Biochemist: The target is a bacterial carboxypeptidase of the M20(D) family, possibly just one domain of it, and the design is a 74-residue minibinder.

Target: MNQQLIEALKSKEDKMIEIRRYLHQHPELSFHEDETAKYIAEFYKGKDVEVETNVGPRGIKVTIDSGKPGKTLAIRADFDALPITEDTGLSFASQNKGVMHACGHDAHTAYMLVLAETLAEMKDSFTGKSRCDTSTS

Starting binder: QNYADPNSPEDEVLVSRREDGGWRLRVYDVRSGRILMEVTYSGDDRSILLDIAEAYARFWSEREGVRVLIVVRN

In silico complex, binder last:
Amino acid sequence: MNQQLIEALKSKEDKMIEIRRYLHQHPELSFHEDETAKYIAEFYKGKDVEVETNVGPRGIKVTIDSGKPGKTLAIRADFDALPITEDTGLSFASQNKGVMHACGHDAHTAYMLVLAETLAEMKDSFTGKSRCDTSTS
Amino acid sequence: QNYADPNSPEDEVLVSRREDGGWRLRVYDVRSGRILMEVTYSGDDRSILLDIAEAYARFWSEREGVRVLIVVRN
């Protein structure tokens, strides 16, 4: 499990960056994250996971079930941005005036999405269930 | 003076034992103290959380230059 997970995540680093940069360009304030929620739901389509959308006002709860009894891994990350004008000069800077992922929720959400995808692809390598929840804080 | 110390971590990943059994991983934004991501594991073998912490720290430090500190407590 240890080395397989690390190697699988390493193989998806470009995907993590792509997701993070998309989220960074399209930040949304708490309770207004409609496009972020749609993006995350679309990310999970076609993957071997159970998806529940609209948990609370925009939350997405994902379950990755190995089909074998065991312990539970639960992952939570917030996806809201802050009312801060970005002045970083980054090529992937926010395209929403006055809104920025200044606390790095774009990075942690991207990490969690790829981790969930990786676990779904590795179901034969673990027991129990994994749950991945994204929402506004 | 320690205001924007360039050597201090930006993210801290804390892996710790839960009082009700199992293990917890929390990623903190050091400047604000906010919890950015939380992982809990109900089993006794914390190795999966250490793997997640290592992958997190390696990726963000190598690809995005984020200074990450991993702390493990029993």

Where do they meet?

Structural biologist: The binder's third strand pairs with the target strand around T72 to R76, while its helix lies against the target's N-terminal helical region and the helix bearing H108 and Y111. All the structures and binding outcomes here are computed predictions, not measurements. Each mutant is compared with the baseline, the best design so far.

Biochemist: What does I48Y do in the binder's helix?

Structural biologist: I48 rests against target L73. The mutant underperforms in silico. Tyrosine touches target M1 instead, suggesting that the ring doesn't fit where isoleucine does.

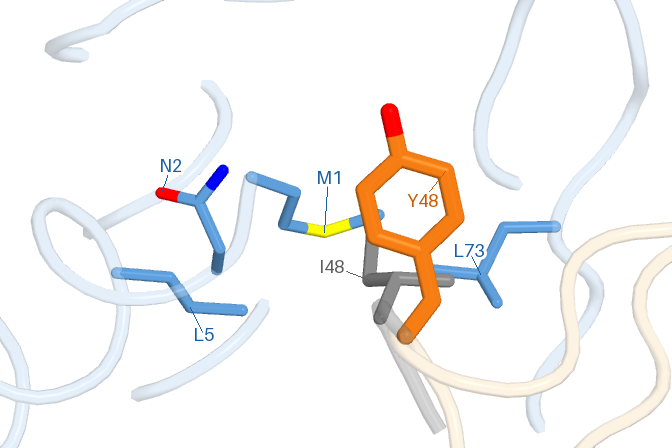
I48Y, with the old side chain gray, the new one orange, and target M1, N2, L5 and L73 blue. Dashes in these pictures mark polar contacts in a single prediction; the text goes by what most predictions agree on, which may be fewer bonds.

Biochemist: And R34F/I48A/F59Y?

Structural biologist: Loop residue R34 hydrogen-bonds to target H105, I48 meets L73, and helical F59 lies against E13, M16 and I17. The modelled interaction gets weaker. F34 has no steady partner, A48 only grazes target L5, and Y59 keeps just M16. Thinner packing is a plausible cause, though no mutation is isolated.

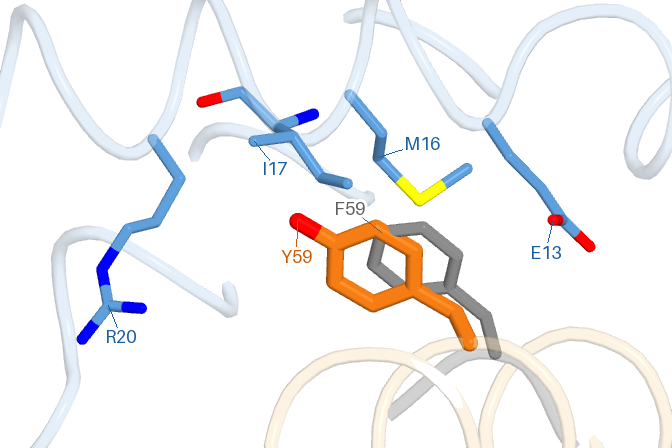
F59Y beside target E13, M16, I17 and R20.

Biochemist: What about Y41P/R58E/E64M?

Structural biologist: Strand residue Y41 covers target K71, T72 and L73. On the helix, R58 touches target K10 and forms a salt bridge with E13, while E64 pairs with R20 and R21. Predicted binding is about unchanged, so the baseline stays. P41 makes little contact, but E58 pairs with target K10 and M64 meets M16, so gains may offset losses.

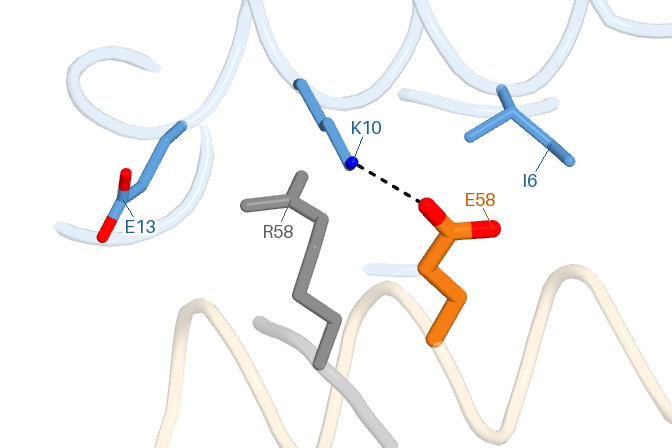
R58E with target I6, K10 and E13.

Biochemist: How does Y41L/G43Y/S47D/R58Y fare?

Structural biologist: Y41 and R58 have those same contacts, while G43 and S47 skim target K71 and N2, respectively. This is expected to be a far weaker binder. It can't be placed reliably on the target, so there are no contacts to explain why.

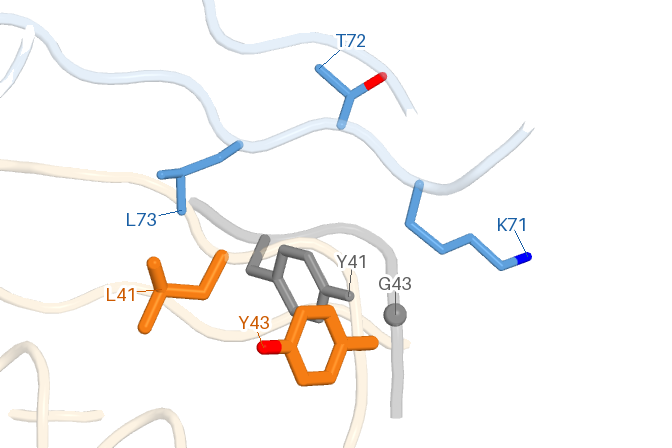
Y41L and G43Y laid onto the baseline's pose, near target K71, T72 and L73.

Biochemist: What about I48S alone?

Structural biologist: This again replaces the isoleucine against target L73, and the modelled interaction gets weaker. Serine merely brushes target M1. Together with tyrosine and alanine, that suggests the position favors a medium-sized aliphatic side chain.

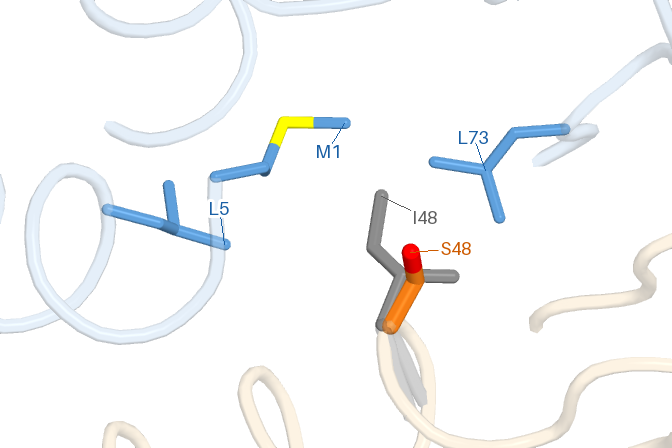
I48S near target M1, L5 and L73.

Biochemist: And E38I/T40V/W60D?

Structural biologist: E38 and T40 make backbone hydrogen bonds with target R76 and A74, and helical W60 leans on R20 and A107. The mutant underperforms in silico. Both backbone bonds survive, but D60 hardly reaches target A107, and binder I48 loses L73. Trading a large ring for a small charged group may be the cost, though the strand mutations could contribute.

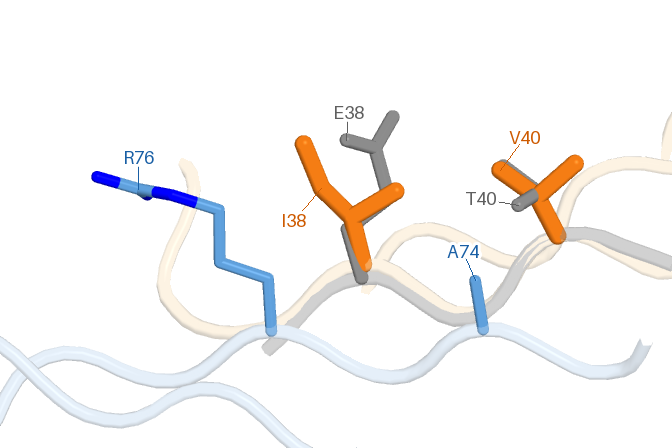
E38I and T40V opposite target R76 and A74.

Biochemist: What happens with W60F?

Structural biologist: Only the tryptophan against target R20 and A107 changes. This mutant outperforms in silico and becomes the baseline. F60 nestles against target A107, H108 and Y111, so the smaller ring probably fits that helix face better while staying hydrophobic.

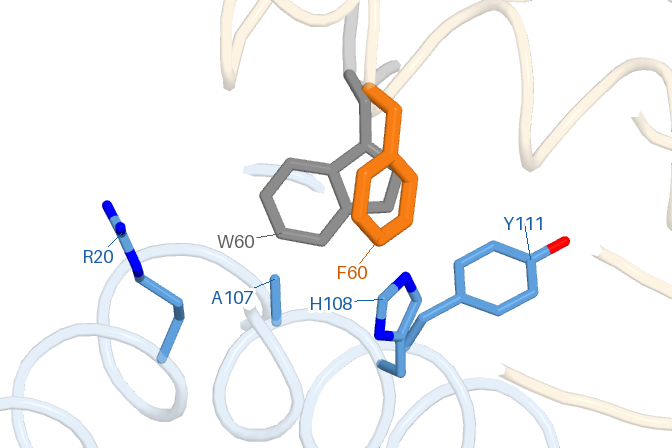
W60F among target R20, A107, H108 and Y111.

Biochemist: With F60 carried forward, what does I35R/S42Y/D51T/I52S do?

Structural biologist: I35 has no steady contact, and loop residue S42 hydrogen-bonds to target T72. In the helix, D51 touches target N2 and I6, while I52 sits against L73 and L115. The modelled interaction gets much weaker. Y42 keeps the backbone pairing, and T51 and S52 hydrogen-bond to target N2 and Y111, but the hydrophobic contacts at 52 vanish. The new polar bonds probably can't replace them.

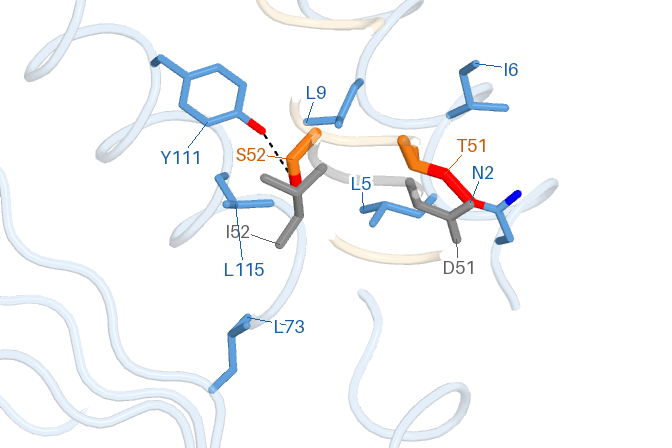
D51T and I52S with target N2, I6, L73, Y111 and L115.

Biochemist: And T40R by itself?

Structural biologist: T40 pairs with target A74 through its backbone. The mutant performs about the same in silico and isn't kept. Arginine preserves that bond and adds some contact with A74. The side chain seems to matter little where the backbone does the pairing.

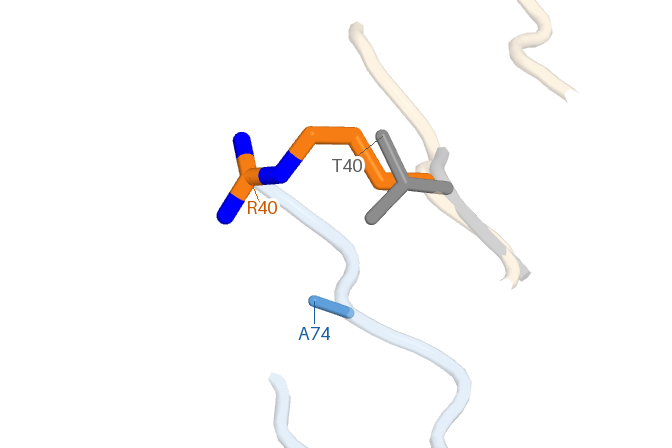
T40R opposite target A74.

Biochemist: What about Y41Q/G43W/L49V/R58G?

Structural biologist: Y41 spans target K71 to L73, G43 and L49 lightly touch that stretch, and R58 pairs with E13. A far weaker binder is expected. W43 takes over the tyrosine's partners and Q41 keeps target L73, but V49 and G58 have no steady contact. Binder S42 also loses its hydrogen bonds to T72, so the strand pairing may be fraying.

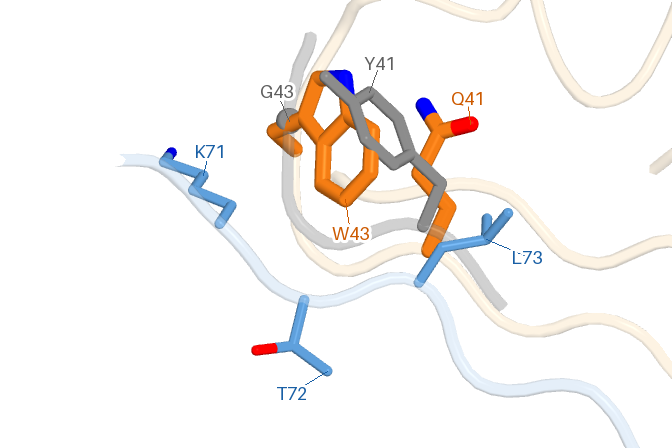
Y41Q and G43W beside target K71, T72 and L73.

Biochemist: How does Y41Q/S42P/I52L compare?

Structural biologist: Y41 and S42 hold the target strand around T72, and I52 touches L73 and L115. It underperforms in silico. P42 loses the hydrogen bonds to target T72, plausibly because proline has neither an amide hydrogen nor a hydroxyl. Q41 keeps only target L73 and L52 loses it, so the blame may be shared.

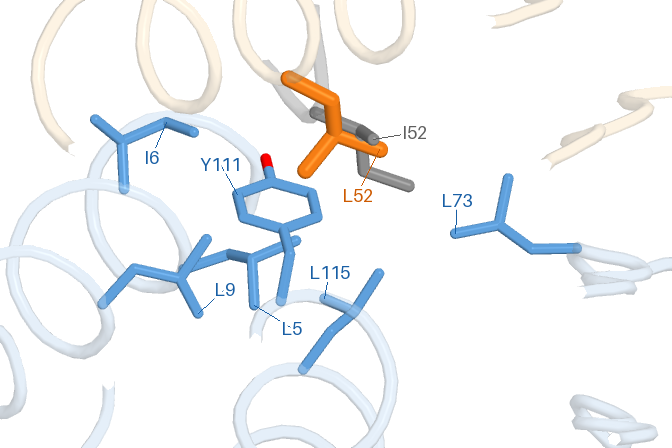
I52L among target L5, I6, L9, L73, Y111 and L115.

Biochemist: And L36K/V39E/Y56R?

Structural biologist: On the strand, L36 touches target H108, and V39 meets L73 and I75. Helical Y56 lies against target H108 and Y111, hydrogen-bonding to both. The modelled interaction gets far weaker, with no dependable placement. Burying charges in this largely nonpolar patch is probably too costly.

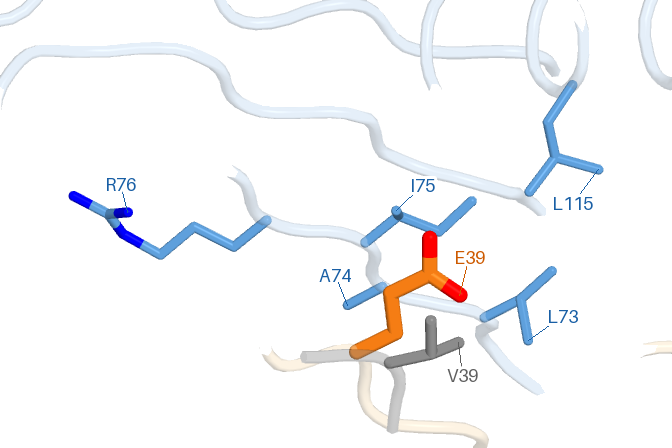
V39E laid onto the baseline's pose, near target L73, I75 and L115.

Biochemist: What does D11P/M37K/R63Y do?

Structural biologist: D11 grazes target H108, M37 rests on Y111, and helical R63 forms salt bridges with E13 and D14. The mutant underperforms badly in silico, and its position is uncertain. Proline in the first strand, a charge replacing methionine, or the missing salt bridges could each be responsible.

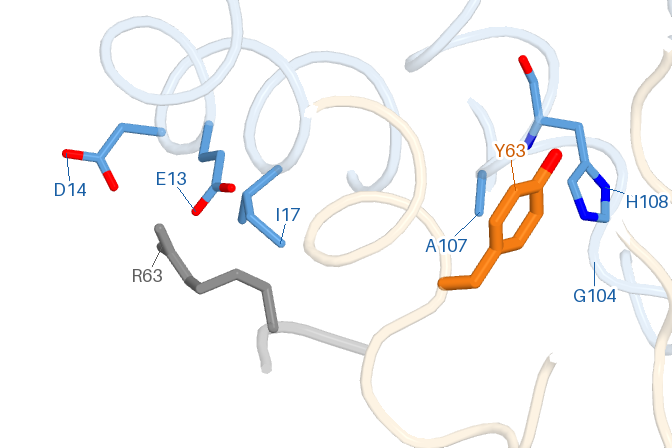
R63Y laid onto the baseline's pose, with target E13, D14 and I17.

Biochemist: What about E38H/D51K/R58G/R63N?

Structural biologist: E38 pairs with target R76, D51 touches N2 and I6, and both arginines engage E13, with R63 also reaching D14. This is expected to be a weaker binder. H38 and K51 keep their partners, but G58 loses contact and N63 offers target E13 a neutral hydrogen bond. Losing the salt bridges is the likeliest explanation.

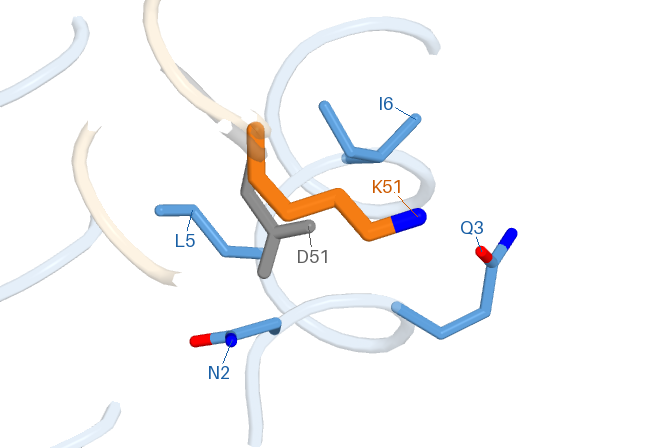
D51K near target N2, Q3, L5 and I6.

Biochemist: And R17S/Y41L/R63K/N74D?

Structural biologist: Binder R17 and N74 have no steady target contact, Y41 covers K71 to L73, and R63 bridges E13 and D14. The modelled interaction gets much weaker. K63 loses target D14, L41 keeps only L73, and binder I48 slips off L73. Those losses may add up, but they don't clearly explain so large a drop.

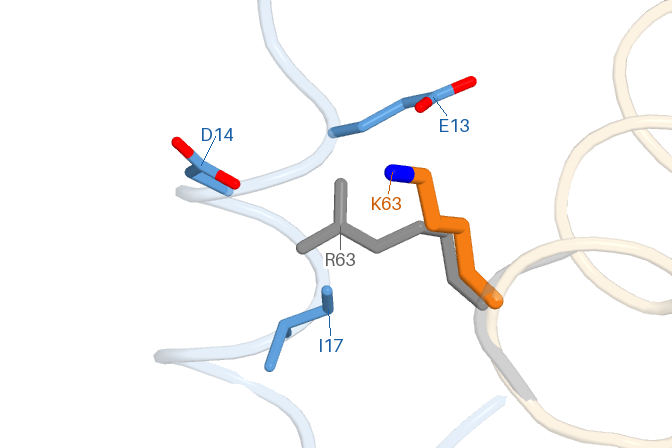
R63K with target E13, D14 and I17.

Biochemist: How does E38R/S42Q/S47R fare?

Structural biologist: E38 pairs with the backbone of target R76, S42 hydrogen-bonds to T72, and S47 to N2. The mutant is expected to be a stronger binder, and all three mutations join the baseline. Q42 keeps the existing bonds, adds another to target T72, and lies against K71 and T72. That may be the gain, though it isn't isolated. R38 keeps its backbone bond despite the like charge of R76, and R47 has no steady partner.

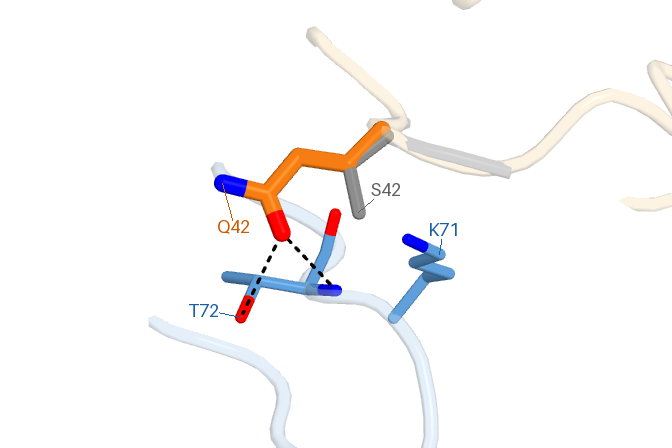
S42Q beside target K71 and T72.

Biochemist: What about D11L/T40R/Q42D/F59Y?

Structural biologist: D11 skims target H108, T40 pairs with A74, Q42 holds T72, and F59 covers E13, M16 and I17. It outperforms in silico and becomes the baseline. R40 and Y59 keep the same partners, D42 retains the backbone pairing but loses the extra bonds, and L11 has no steady contact. Binder M37 regains target I75, but otherwise the contacts don't explain the improvement.

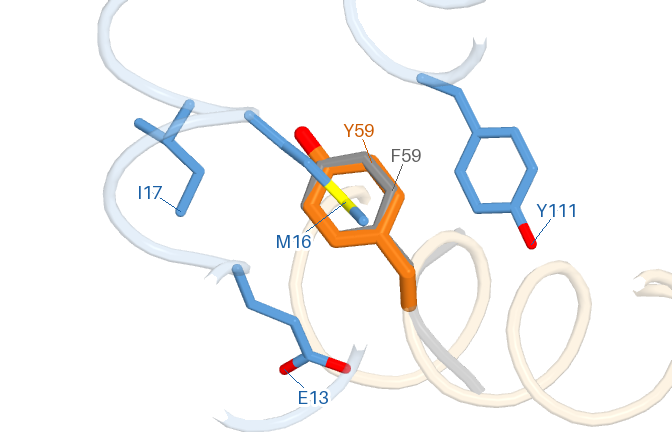
F59Y with target E13, M16, I17 and Y111.

Biochemist: Which design is best overall?

Structural biologist: That one, which carries D11L/E38R/T40R/S42D/S47R/F59Y/W60F relative to the start. It is expected to be a far stronger binder than the starting design, and its interface is confidently predicted.

Final binder: QNYADPNSPELEVLVSRREDGGWRLRVYDVRSGRILMRVRYDGDDRRILLDIAEAYARYFSEREGVRVLIVVRN

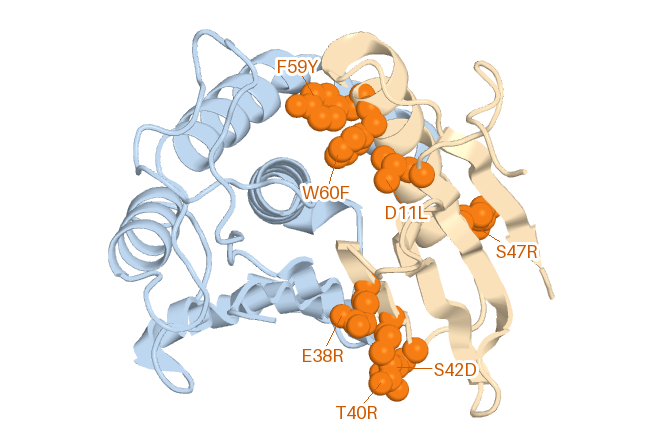
The final complex, with the target pale blue, the binder pale orange, and side chains that differ from the start as orange spheres.

Biochemist: So what does this target want from a binder?

Structural biologist: The predictions favor a strand whose backbone at 38, 40 and 42 pairs with target R76, A74 and T72. Those positions accept varied side chains. Alongside them, they favor hydrophobic M37, V39, I48 and I52 over target L73, I75, Y111 and L115. Binder Y41 seems worth keeping, although one combination replaces it without a net loss.

On the helix, they favor aromatic rings at 56 and 60 against target H108 and Y111, with phenylalanine at 60 the only gain traced to a single mutation. Position 59 takes phenylalanine or tyrosine against target M16 and I17, and arginine at 63 reaches both E13 and D14.

They disfavor tyrosine or a small residue at 48. Judging from combined mutations only, they also disfavor charges at 36, 37, 39, 56 or 60, serine at 52, proline at 42, glycine at 58, and giving up R63.